# Reading a Mostly Basic Site: An Antibody Against a Small Lipoprotein

One glutamate stands out on this target's surface. It is the only acidic residue in a site otherwise supplied with lysine, arginine and histidine, alongside some polar and greasy neighbors. A binder here has to offer positive charge in one place and negative charge in several others, without crowding either.

The target is a periplasmic or secreted lipoprotein, and the sequence shown may be one domain of it. The binder is an antibody Fv, a heavy-chain and a light-chain variable domain. All the structures and effects described here are computed, with no experimental confirmation.

Target: MSHKLPVVSGEEMVKYLARHGFVPQRQTSSHVVVQKGWRVFSVPLHRELKRGTLNGILKQAGIDGEEFRRTFR

Starting design: VH: EVQLQQSGPELVKPGASVKISCKASGYTFTDHVMNWVKQSHGKSLEWIGDIRLSIDLISYNQKFKARATLTVDKSSSTAYMELRSLTSEDSAVYYCVKGRRDDDGTIIMDVWGTGTTVTVSS VL: DIVMTQSPASLAVSLGQRATISCRASKSLIKDGVPQLHWYQQKPGQPPKLLIYLASKLHSGVPVRFSGSGSGTDFTLNIHPVEEEDVATYYCQHSGDEVITFGSGTKLEIK

Predicted complex (target, then binder):
Amino acid sequence: MSHKLPVVSGEEMVKYLARHGFVPQRQTSSHVVVQKGWRVFSVPLHRELKRGTLNGILKQAGIDGEEFRRTFR
Amino acid sequence: EVQLQQSGPELVKPGASVKISCKASGYTFTDHVMNWVKQSHGKSLEWIGDIRLSIDLISYNQKFKARATLTVDKSSSTAYMELRSLTSEDSAVYYCVKGRRDDDGTIIMDVWGTGTTVTVSS
Amino acid sequence: DIVMTQSPASLAVSLGQRATISCRASKSLIKDGVPQLHWYQQKPGQPPKLLIYLASKLHSGVPVRFSGSGSGTDFTLNIHPVEEEDVATYYCQHSGDEVITFGSGTKLEIK
Repeated sequence: MSHKLPVVSGEEMVKYLARHGFVPQRQTSSHVVVQKGWRVFSVPLHRELKRGTLNGILKQAGIDGEEFRRTFR
Repeated sequence: EVQLQQSGPELVKPGASVKISCKASGYTFTDHVMNWVKQSHGKSLEWIGDIRLSIDLISYNQKFKARATLTVDKSSSTAYMELRSLTSEDSAVYYCVKGRRDDDGTIIMDVWGTGTTVTVSS
Repeated sequence: DIVMTQSPASLAVSLGQRATISCRASKSLIKDGVPQLHWYQQKPGQPPKLLIYLASKLHSGVPVRFSGSGSGTDFTLNIHPVEEEDVATYYCQHSGDEVITFGSGTKLEIK
């Protein structure tokens, strides 16, 4: 049933990443670059992140999908 | 109805600073973006910067970054733009502009404030 | 910065006819298949008002006689039929880069 990743907007994802130490560095209208140490990547600010995009972001952040489901709120 | 009410006209001397206010109503202030735009007398528009309130991120056009400061007071739904070290080239109308985010993440400047005329005179 | 070249600088159109305004960007404004180009109307003494966003989408309350089209670097605003109330200056604006820039404007007059 609900073992999938939650439906998340790009802005919610940036807020989540900020709680995990990723600092917004610069942006365009539609994207934000975040950084924590050597990890630097872009987050699209879509109203709803596609699952592949969300999985890609979690991989780049070093955050396990199960951890994400547990801690996203 | 979304409204952005700006502070009144400013007459200032070169070298001074000005701080313009923009009171927002009719929407959830902290869910959106506030832009600032300069319009020199009948000339092109210049983007100064924005505050993306939902993620607390401030961005500046490099042209203005050394002299401009964008702030907000979330409790009063008011945005501010301060511009320092004024010269005659800063005489313009300044607008605050609400930005909404489209589905693809693009910020759409959908509502413009009433405008604040700044005149810098010797 | 992306340079926005807008033409013509002014044009005069008879009531009921078509006005065509061009905006050209110094590089492609397509991001993930989405055109990052917007149009504004500014009547004398008033703030700009949004007309069209994302090249072709009509903002709420804007009459259907306004339409936008374009691809990559070349974009067009059309007004058909032109009405008396359309006397204004029209600006394009991109959202395809970190720094936002506007076109220089096109002043529409009734002849």

Antibody residues are numbered sequentially along each chain. The glutamate is target Glu11, on a helix with Val14 and Lys15. In the starting model, heavy-chain Arg101 forms a salt bridge with it and heavy-chain Ser54 a hydrogen bond. Heavy-chain Ile55 lies against Glu11 and Val14, while heavy-chain Arg52 reaches Gln27, Thr28 and Ser29. Each design below is compared with the best design so far.

## The heavy-chain loop near Arg47

The first design carries heavy-chain Gly105→Asn. Gly105 sits in the third heavy-chain loop, only grazing target Ser29, Ser30, Leu45 and His46. The substitution is predicted to be neutral, so the starting design stays the reference. Asn105 now lies against His46, and its side chain hydrogen-bonds to the backbone of Arg47. Elsewhere, Arg52 gains a salt bridge with Glu11, but Ser54 loses its hydrogen bond there. These gains and losses may roughly cancel.

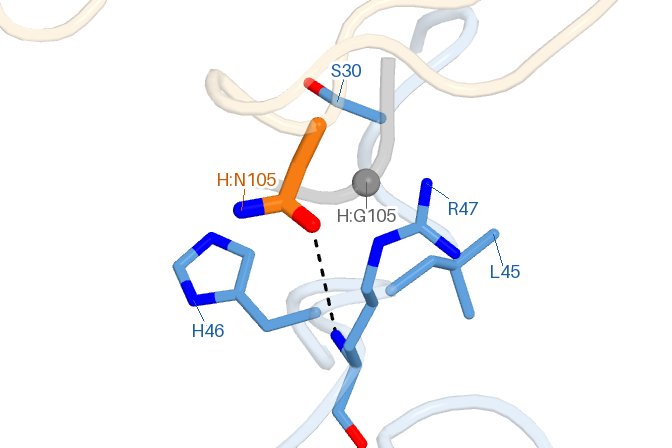
Heavy-chain Gly105→Asn near target Ser30, Leu45, His46 and Arg47, with the old side chain gray, the new one orange and the target residues blue. Each close-up shows one of several predicted models, with close polar atoms joined by dashes; the description keeps to bonds found in a majority of the models.

The next design combines heavy-chain Asp103→Gly + light-chain Asp97→Ser. Asp103 lies against target Arg47 and shares a backbone-to-backbone hydrogen bond with it; light-chain Asp97 makes slight contact with Thr28 and Ser29. Computed binding is about level with the reference, which is kept. Gly103 retains the backbone hydrogen bond but not the side-chain contact, and Ser97 still makes only light contact. The surviving backbone link may help explain why so little changes.

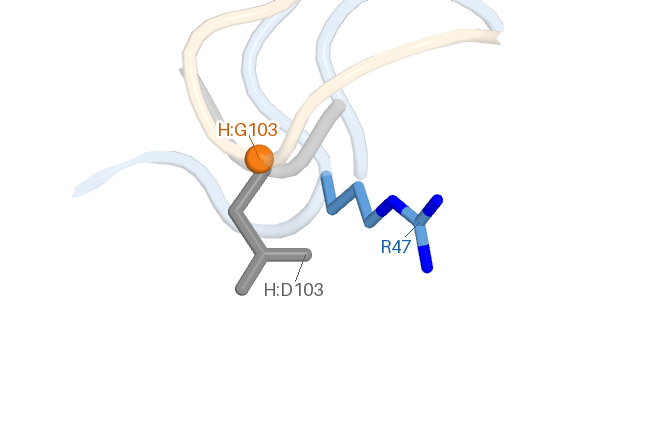
Heavy-chain Asp103→Gly beside target Arg47.

Heavy-chain Asp103→Asn + light-chain Asp32→Leu returns to the same aspartate and adds a position in the first light-chain loop, where Asp32 grazes target His31 and His46. This design ranks far lower, and the starting design remains the reference. The model finds no placement it trusts, so there are no new contacts to read. Losing the charge at 103 is not an adequate explanation, since glycine was tolerated there in the previous pair. Leucine also puts a nonpolar side chain near two histidines, but the pair cannot be untangled.

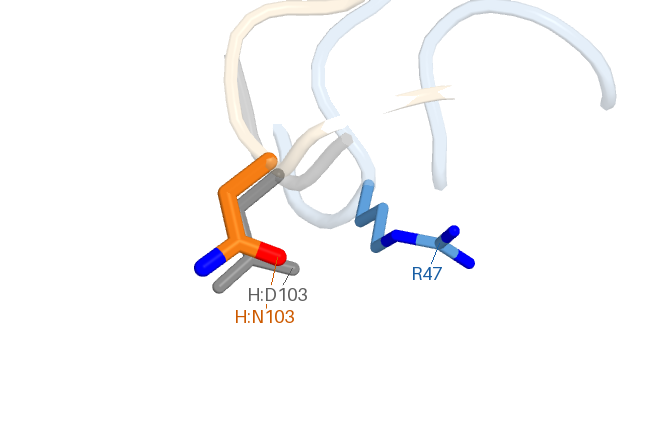
Heavy-chain Asp103→Asn beside target Arg47.

## Around Arg26 and the neighboring serines

Light-chain Glu98→Ala changes the third light-chain loop, where Glu98 brushes target Arg26, Gln27 and Thr28. The substitution is predicted to boost binding, and this becomes the best design so far. The backbone of Ala98 now hydrogen-bonds to Arg26 and Gln27. A smaller side chain may let the loop sit closer, which would matter more here than keeping an acid near Arg26. Arg52 also moves into a salt bridge with Glu11, but the same shift accompanied the neutral Gly105→Asn, so it is unlikely to be the whole story.

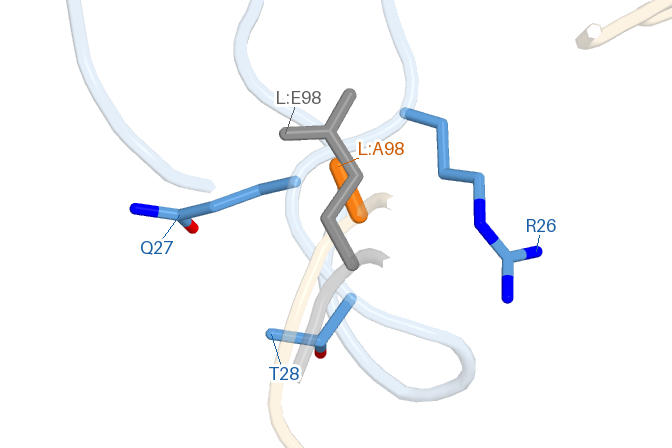
Light-chain Glu98→Ala beside target Arg26, Gln27 and Thr28.

Now heavy-chain Ser59→Ile is made on that improved design. Ser59, in the second heavy-chain loop, rests against target Arg26. The substitution is predicted to be strongly deleterious and is not carried forward. No trustworthy pose emerges, so the contacts cannot show what failed. A likely contributor is the exchange of a small polar side chain for a bulky, greasy one beside a charged arginine.

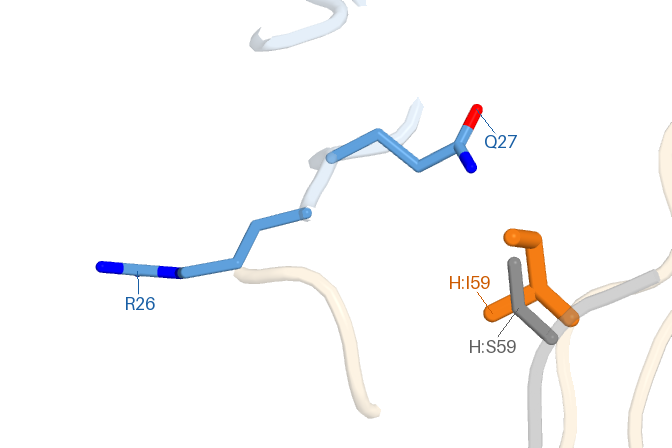
Heavy-chain Ser59→Ile near target Arg26 and Gln27.

Light-chain Gln36→Glu adds negative charge in the first light-chain loop, where Gln36 lightly touches target Ser29 and Ser30. The predicted effect is neutral, and the best design so far is unchanged. Glu36 merely grazes Ser30, while Arg52 gives up its salt bridge with Glu11 and ends up near Arg26, a like charge. That less favorable arrangement may offset any benefit from the new acid.

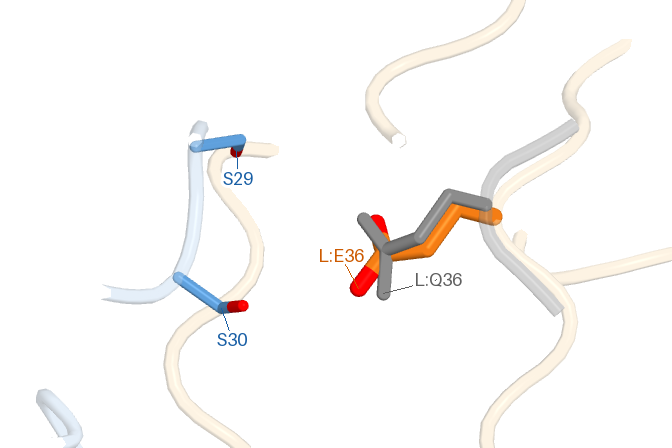
Light-chain Gln36→Glu near target Ser29 and Ser30.

## Acids facing Arg47 and His31

Heavy-chain Asp102→Glu + Ile107→Thr makes two changes in the third heavy-chain loop. Asp102 just reaches target Arg47; Ile107 lies against Ser29 and hydrogen-bonds to it through its backbone. The pair outperforms the previous best in silico and is carried forward. Glu102 still makes only slight contact with Arg47, and Thr107 keeps the backbone hydrogen bond while losing the greasy contact. Nearby Asp103 now lies against Arg47. Swapping isoleucine for a more polar residue beside a serine is plausible chemistry, but the design does not show which substitution matters.

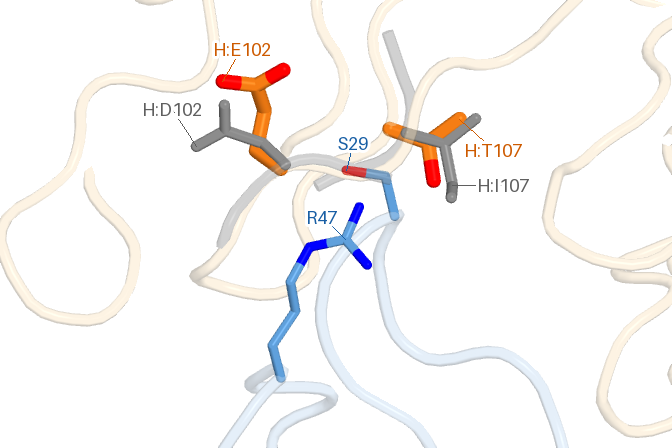
Heavy-chain Asp102→Glu and Ile107→Thr near target Ser29 and Arg47.

In heavy-chain Asp104→Glu + light-chain Asp32→Asn, the first position skirts target Ser30, Leu45 and His46, while light-chain Asp32 now hydrogen-bonds to His31. Computed binding goes down, so the previous best stands. Glu104 keeps slight contact with Ser30 and His46, but Asn32 no longer makes the hydrogen bond to His31. Losing that bond, along with a negative charge near a histidine, may contribute, though the lengthened acid at 104 cannot be ruled out.

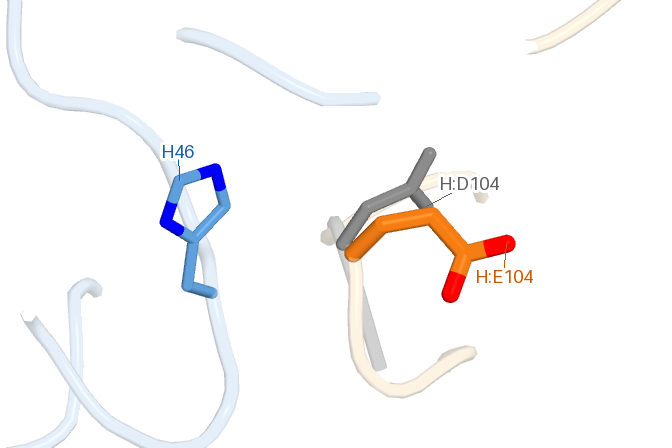
Heavy-chain Asp104→Glu near target His46.

## Arg26 from the heavy-chain side

Heavy-chain Ser59→Val tries a smaller greasy residue than isoleucine at the position resting on target Arg26. The design ranks lower and is set aside, though its predicted loss is milder than isoleucine's. Val59 still lies against Arg26, and heavy-chain Leu57 and light-chain Ala98 join it there. Extra contact therefore does not rescue the design. Both results fit the idea that a greasy side chain suits this charged neighbor less well than serine.

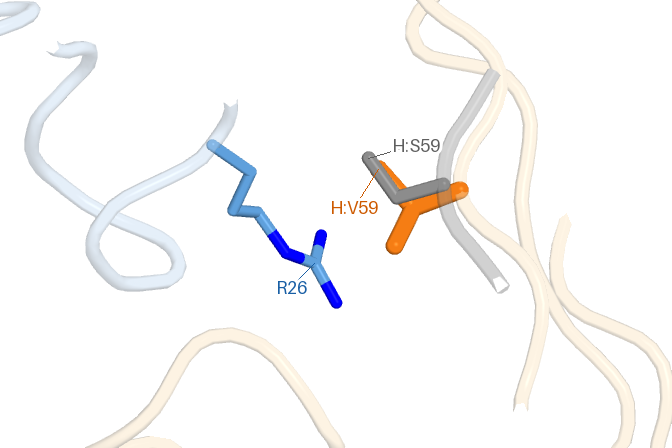
Heavy-chain Ser59→Val beside target Arg26.

## The tight turn at Gly105

Heavy-chain Gly105→Asn returns, this time on the improved design, where Gly105 again grazes target Ser29, Ser30, Leu45 and His46. Now it is predicted to diminish binding severely, and it is not kept. Asn105 makes only glancing contacts, while Arg101 no longer lies against Glu11 and Asp103 loses its salt bridge with Arg47. An added side chain may disturb these neighbors, at a higher cost now that the surrounding interface is better developed.

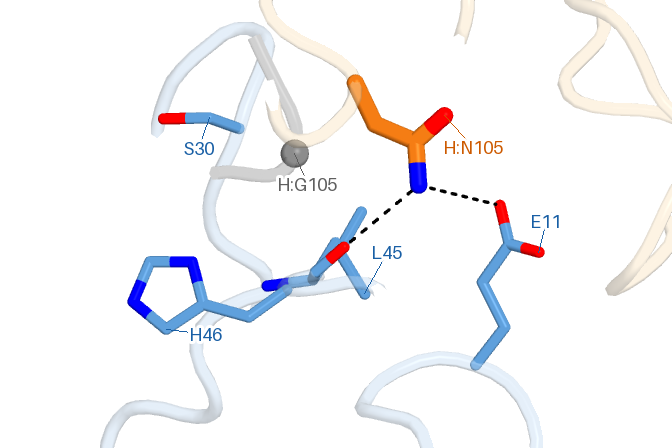
Heavy-chain Gly105→Asn near target Glu11, Ser30, Leu45 and His46.

Heavy-chain Gly105→Gln places a longer polar side chain at the same lightly touching glycine. It too is predicted to be strongly deleterious, leaving the best design so far in place. Gln105 does little more than graze Ser30, and Arg101 loses both its contact with Glu11 and its backbone hydrogen bond to Arg47. Again, the added bulk may cost more than its polarity returns.

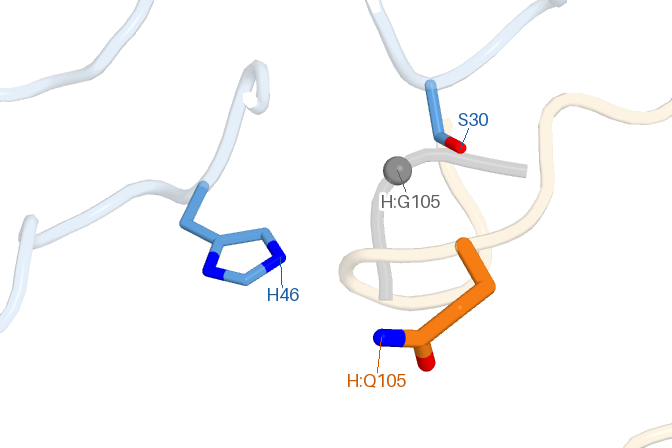
Heavy-chain Gly105→Gln near target Ser30 and His46, with the old binder laid onto the new pose.

## The helix of Glu11

Heavy-chain Ile55→Lys changes the tip of the second heavy-chain loop, where Ile55 lies against target Glu11 and Lys15. Computed binding drops sharply, and isoleucine stays. The model offers no reliable pose. Lysine could in principle attract Glu11, but it would also bring a like charge near Lys15 and give up a greasy side chain, which may be part of the problem.

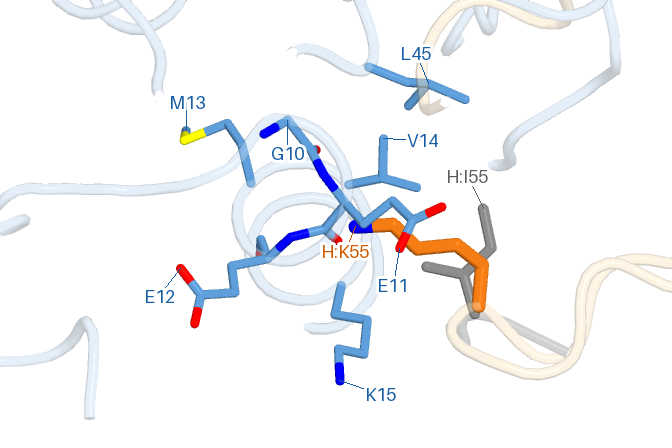
Heavy-chain Ile55→Lys near target residues 10 to 15 and Leu45, with the variant laid onto the earlier design's pose.

Heavy-chain Thr107→Glu revisits a position whose backbone hydrogen-bonds to target Ser29. The substitution is predicted to be neutral, so threonine remains. Glu107 keeps the backbone hydrogen bond but comes near Glu11, another negative charge. The preserved bond may help offset that unfavorable pairing.

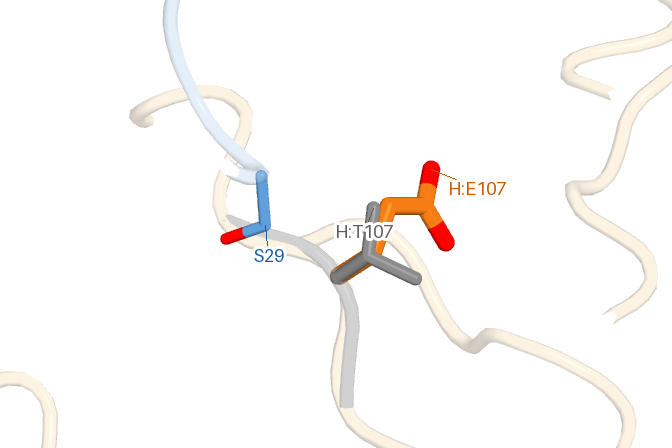
Heavy-chain Thr107→Glu beside target Ser29.

Heavy-chain Ile55→Met tests another greasy side chain in place of the isoleucine resting on target Glu11 and Lys15. It underperforms in silico, less drastically than lysine, and is not carried forward. Met55 touches Glu11, Val14 and Leu45, so the contacts do not explain the loss. Greasy character alone is evidently not enough to match isoleucine in these predictions.

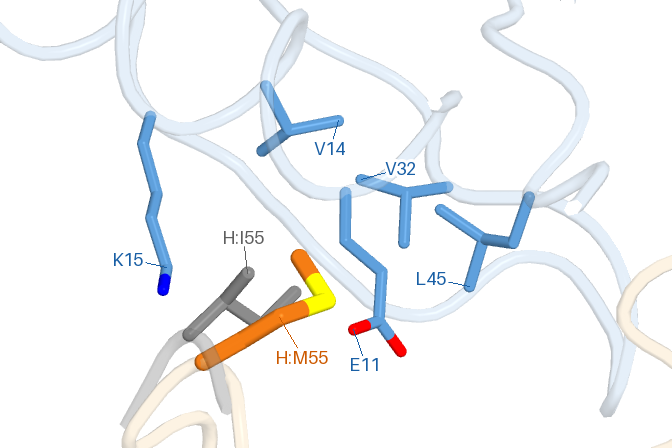
Heavy-chain Ile55→Met near target Glu11, Val14, Lys15, Val32 and Leu45.

## Ser29, Ser30 and the loops above them

Heavy-chain Gly105→Met puts a large nonpolar side chain where glycine grazes target Ser29, Ser30, Leu45 and His46. The design ranks far lower, and glycine is retained. Met105 lies against Ser30, but Asp103 loses both its backbone hydrogen bond and its side-chain contact with Arg47, and Arg101 pulls away from Glu11. One new contact seems a poor trade for those losses, consistent with a need for little bulk here.

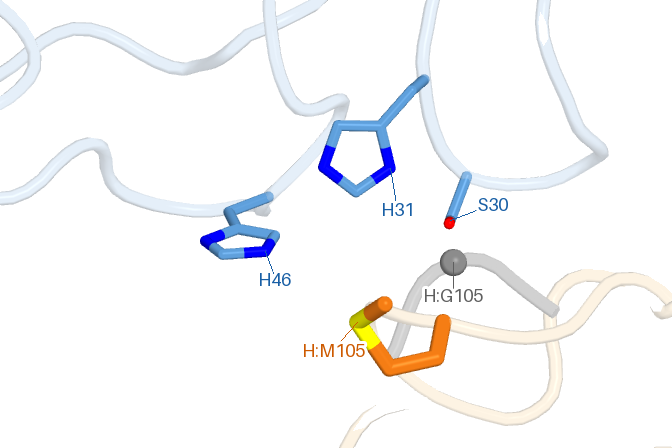
Heavy-chain Gly105→Met near target Ser30, His31 and His46, with the old binder laid onto the new pose.

Light-chain Gln36→Glu comes back in a background that now includes heavy-chain Glu102 and Thr107. Gln36 only skims target Ser29. This time the substitution is predicted to be beneficial, and it is carried forward. Glu36 hydrogen-bonds to both Ser29 and Ser30, while light-chain Ser95 gains a hydrogen bond to Ser29 and the backbone of light-chain Asp97 gains one to Arg26. The acid probably helps here because it engages the serines, which it did not do in its earlier setting.

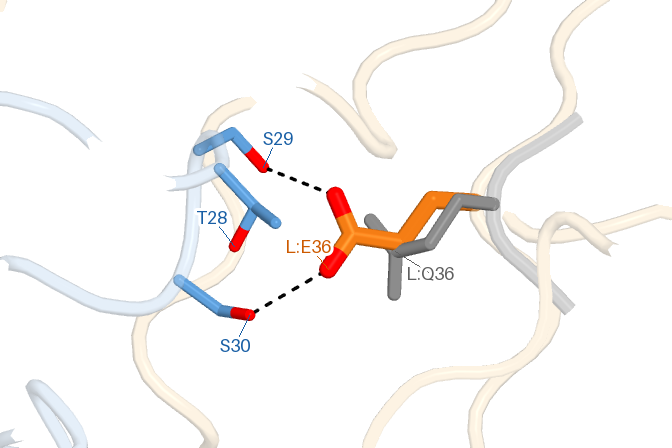
Light-chain Gln36→Glu near target Thr28, Ser29 and Ser30.

That last design is the overall best. It carries light-chain Glu98→Ala and Gln36→Glu with heavy-chain Asp102→Glu and Ile107→Thr, and ranks far higher than the start. Its modelled interface is held with moderate confidence.

Final design: VH: EVQLQQSGPELVKPGASVKISCKASGYTFTDHVMNWVKQSHGKSLEWIGDIRLSIDLISYNQKFKARATLTVDKSSSTAYMELRSLTSEDSAVYYCVKGRREDDGTTIMDVWGTGTTVTVSS VL: DIVMTQSPASLAVSLGQRATISCRASKSLIKDGVPELHWYQQKPGQPPKLLIYLASKLHSGVPVRFSGSGSGTDFTLNIHPVEEEDVATYYCQHSGDAVITFGSGTKLEIK

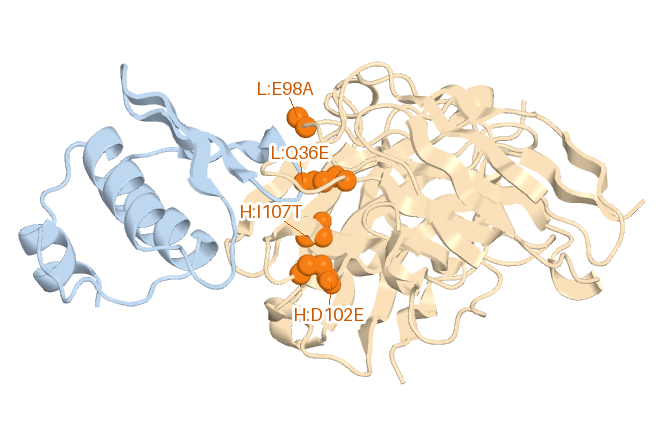
The whole final complex, with the target pale blue, the binder pale orange and the side chains that differ from the start shown as orange spheres.

## What this target wants from a binder

The predictions favor positive charge facing Glu11. Heavy-chain Arg52 and Arg101 both form salt bridges with it in the final model, and Ser54 adds a hydrogen bond, though none of these three was substituted. Beside them, position 55 favors isoleucine over methionine and, more strongly, over lysine.

Around the basic residues, acids are useful where they can engage. Heavy-chain Asp50 pairs with Arg26, and Asp103 with Arg47. Light-chain Asp32 hydrogen-bonds to His31; both designs that changed it fell, but each also carried another substitution. More acid is not always better: light-chain position 98 favors alanine over glutamate, with its backbone bonding to Arg26 and Gln27.

Small side chains matter too. Heavy-chain position 59 favors serine over valine or isoleucine against Arg26. Position 105 favors glycine in the improved designs, although asparagine was neutral at the start. Position 107 accepts threonine or glutamate while its backbone holds Ser29. Light-chain Glu36 is favored when it reaches Ser29 and Ser30.

The predictions advise against bulk at heavy-chain 105, greasy branched residues at 59 and lysine at 55. They also suggest retesting a neutral substitution once its surroundings change: Gln36→Glu went from neutral to beneficial, and Gly105→Asn from neutral to strongly deleterious.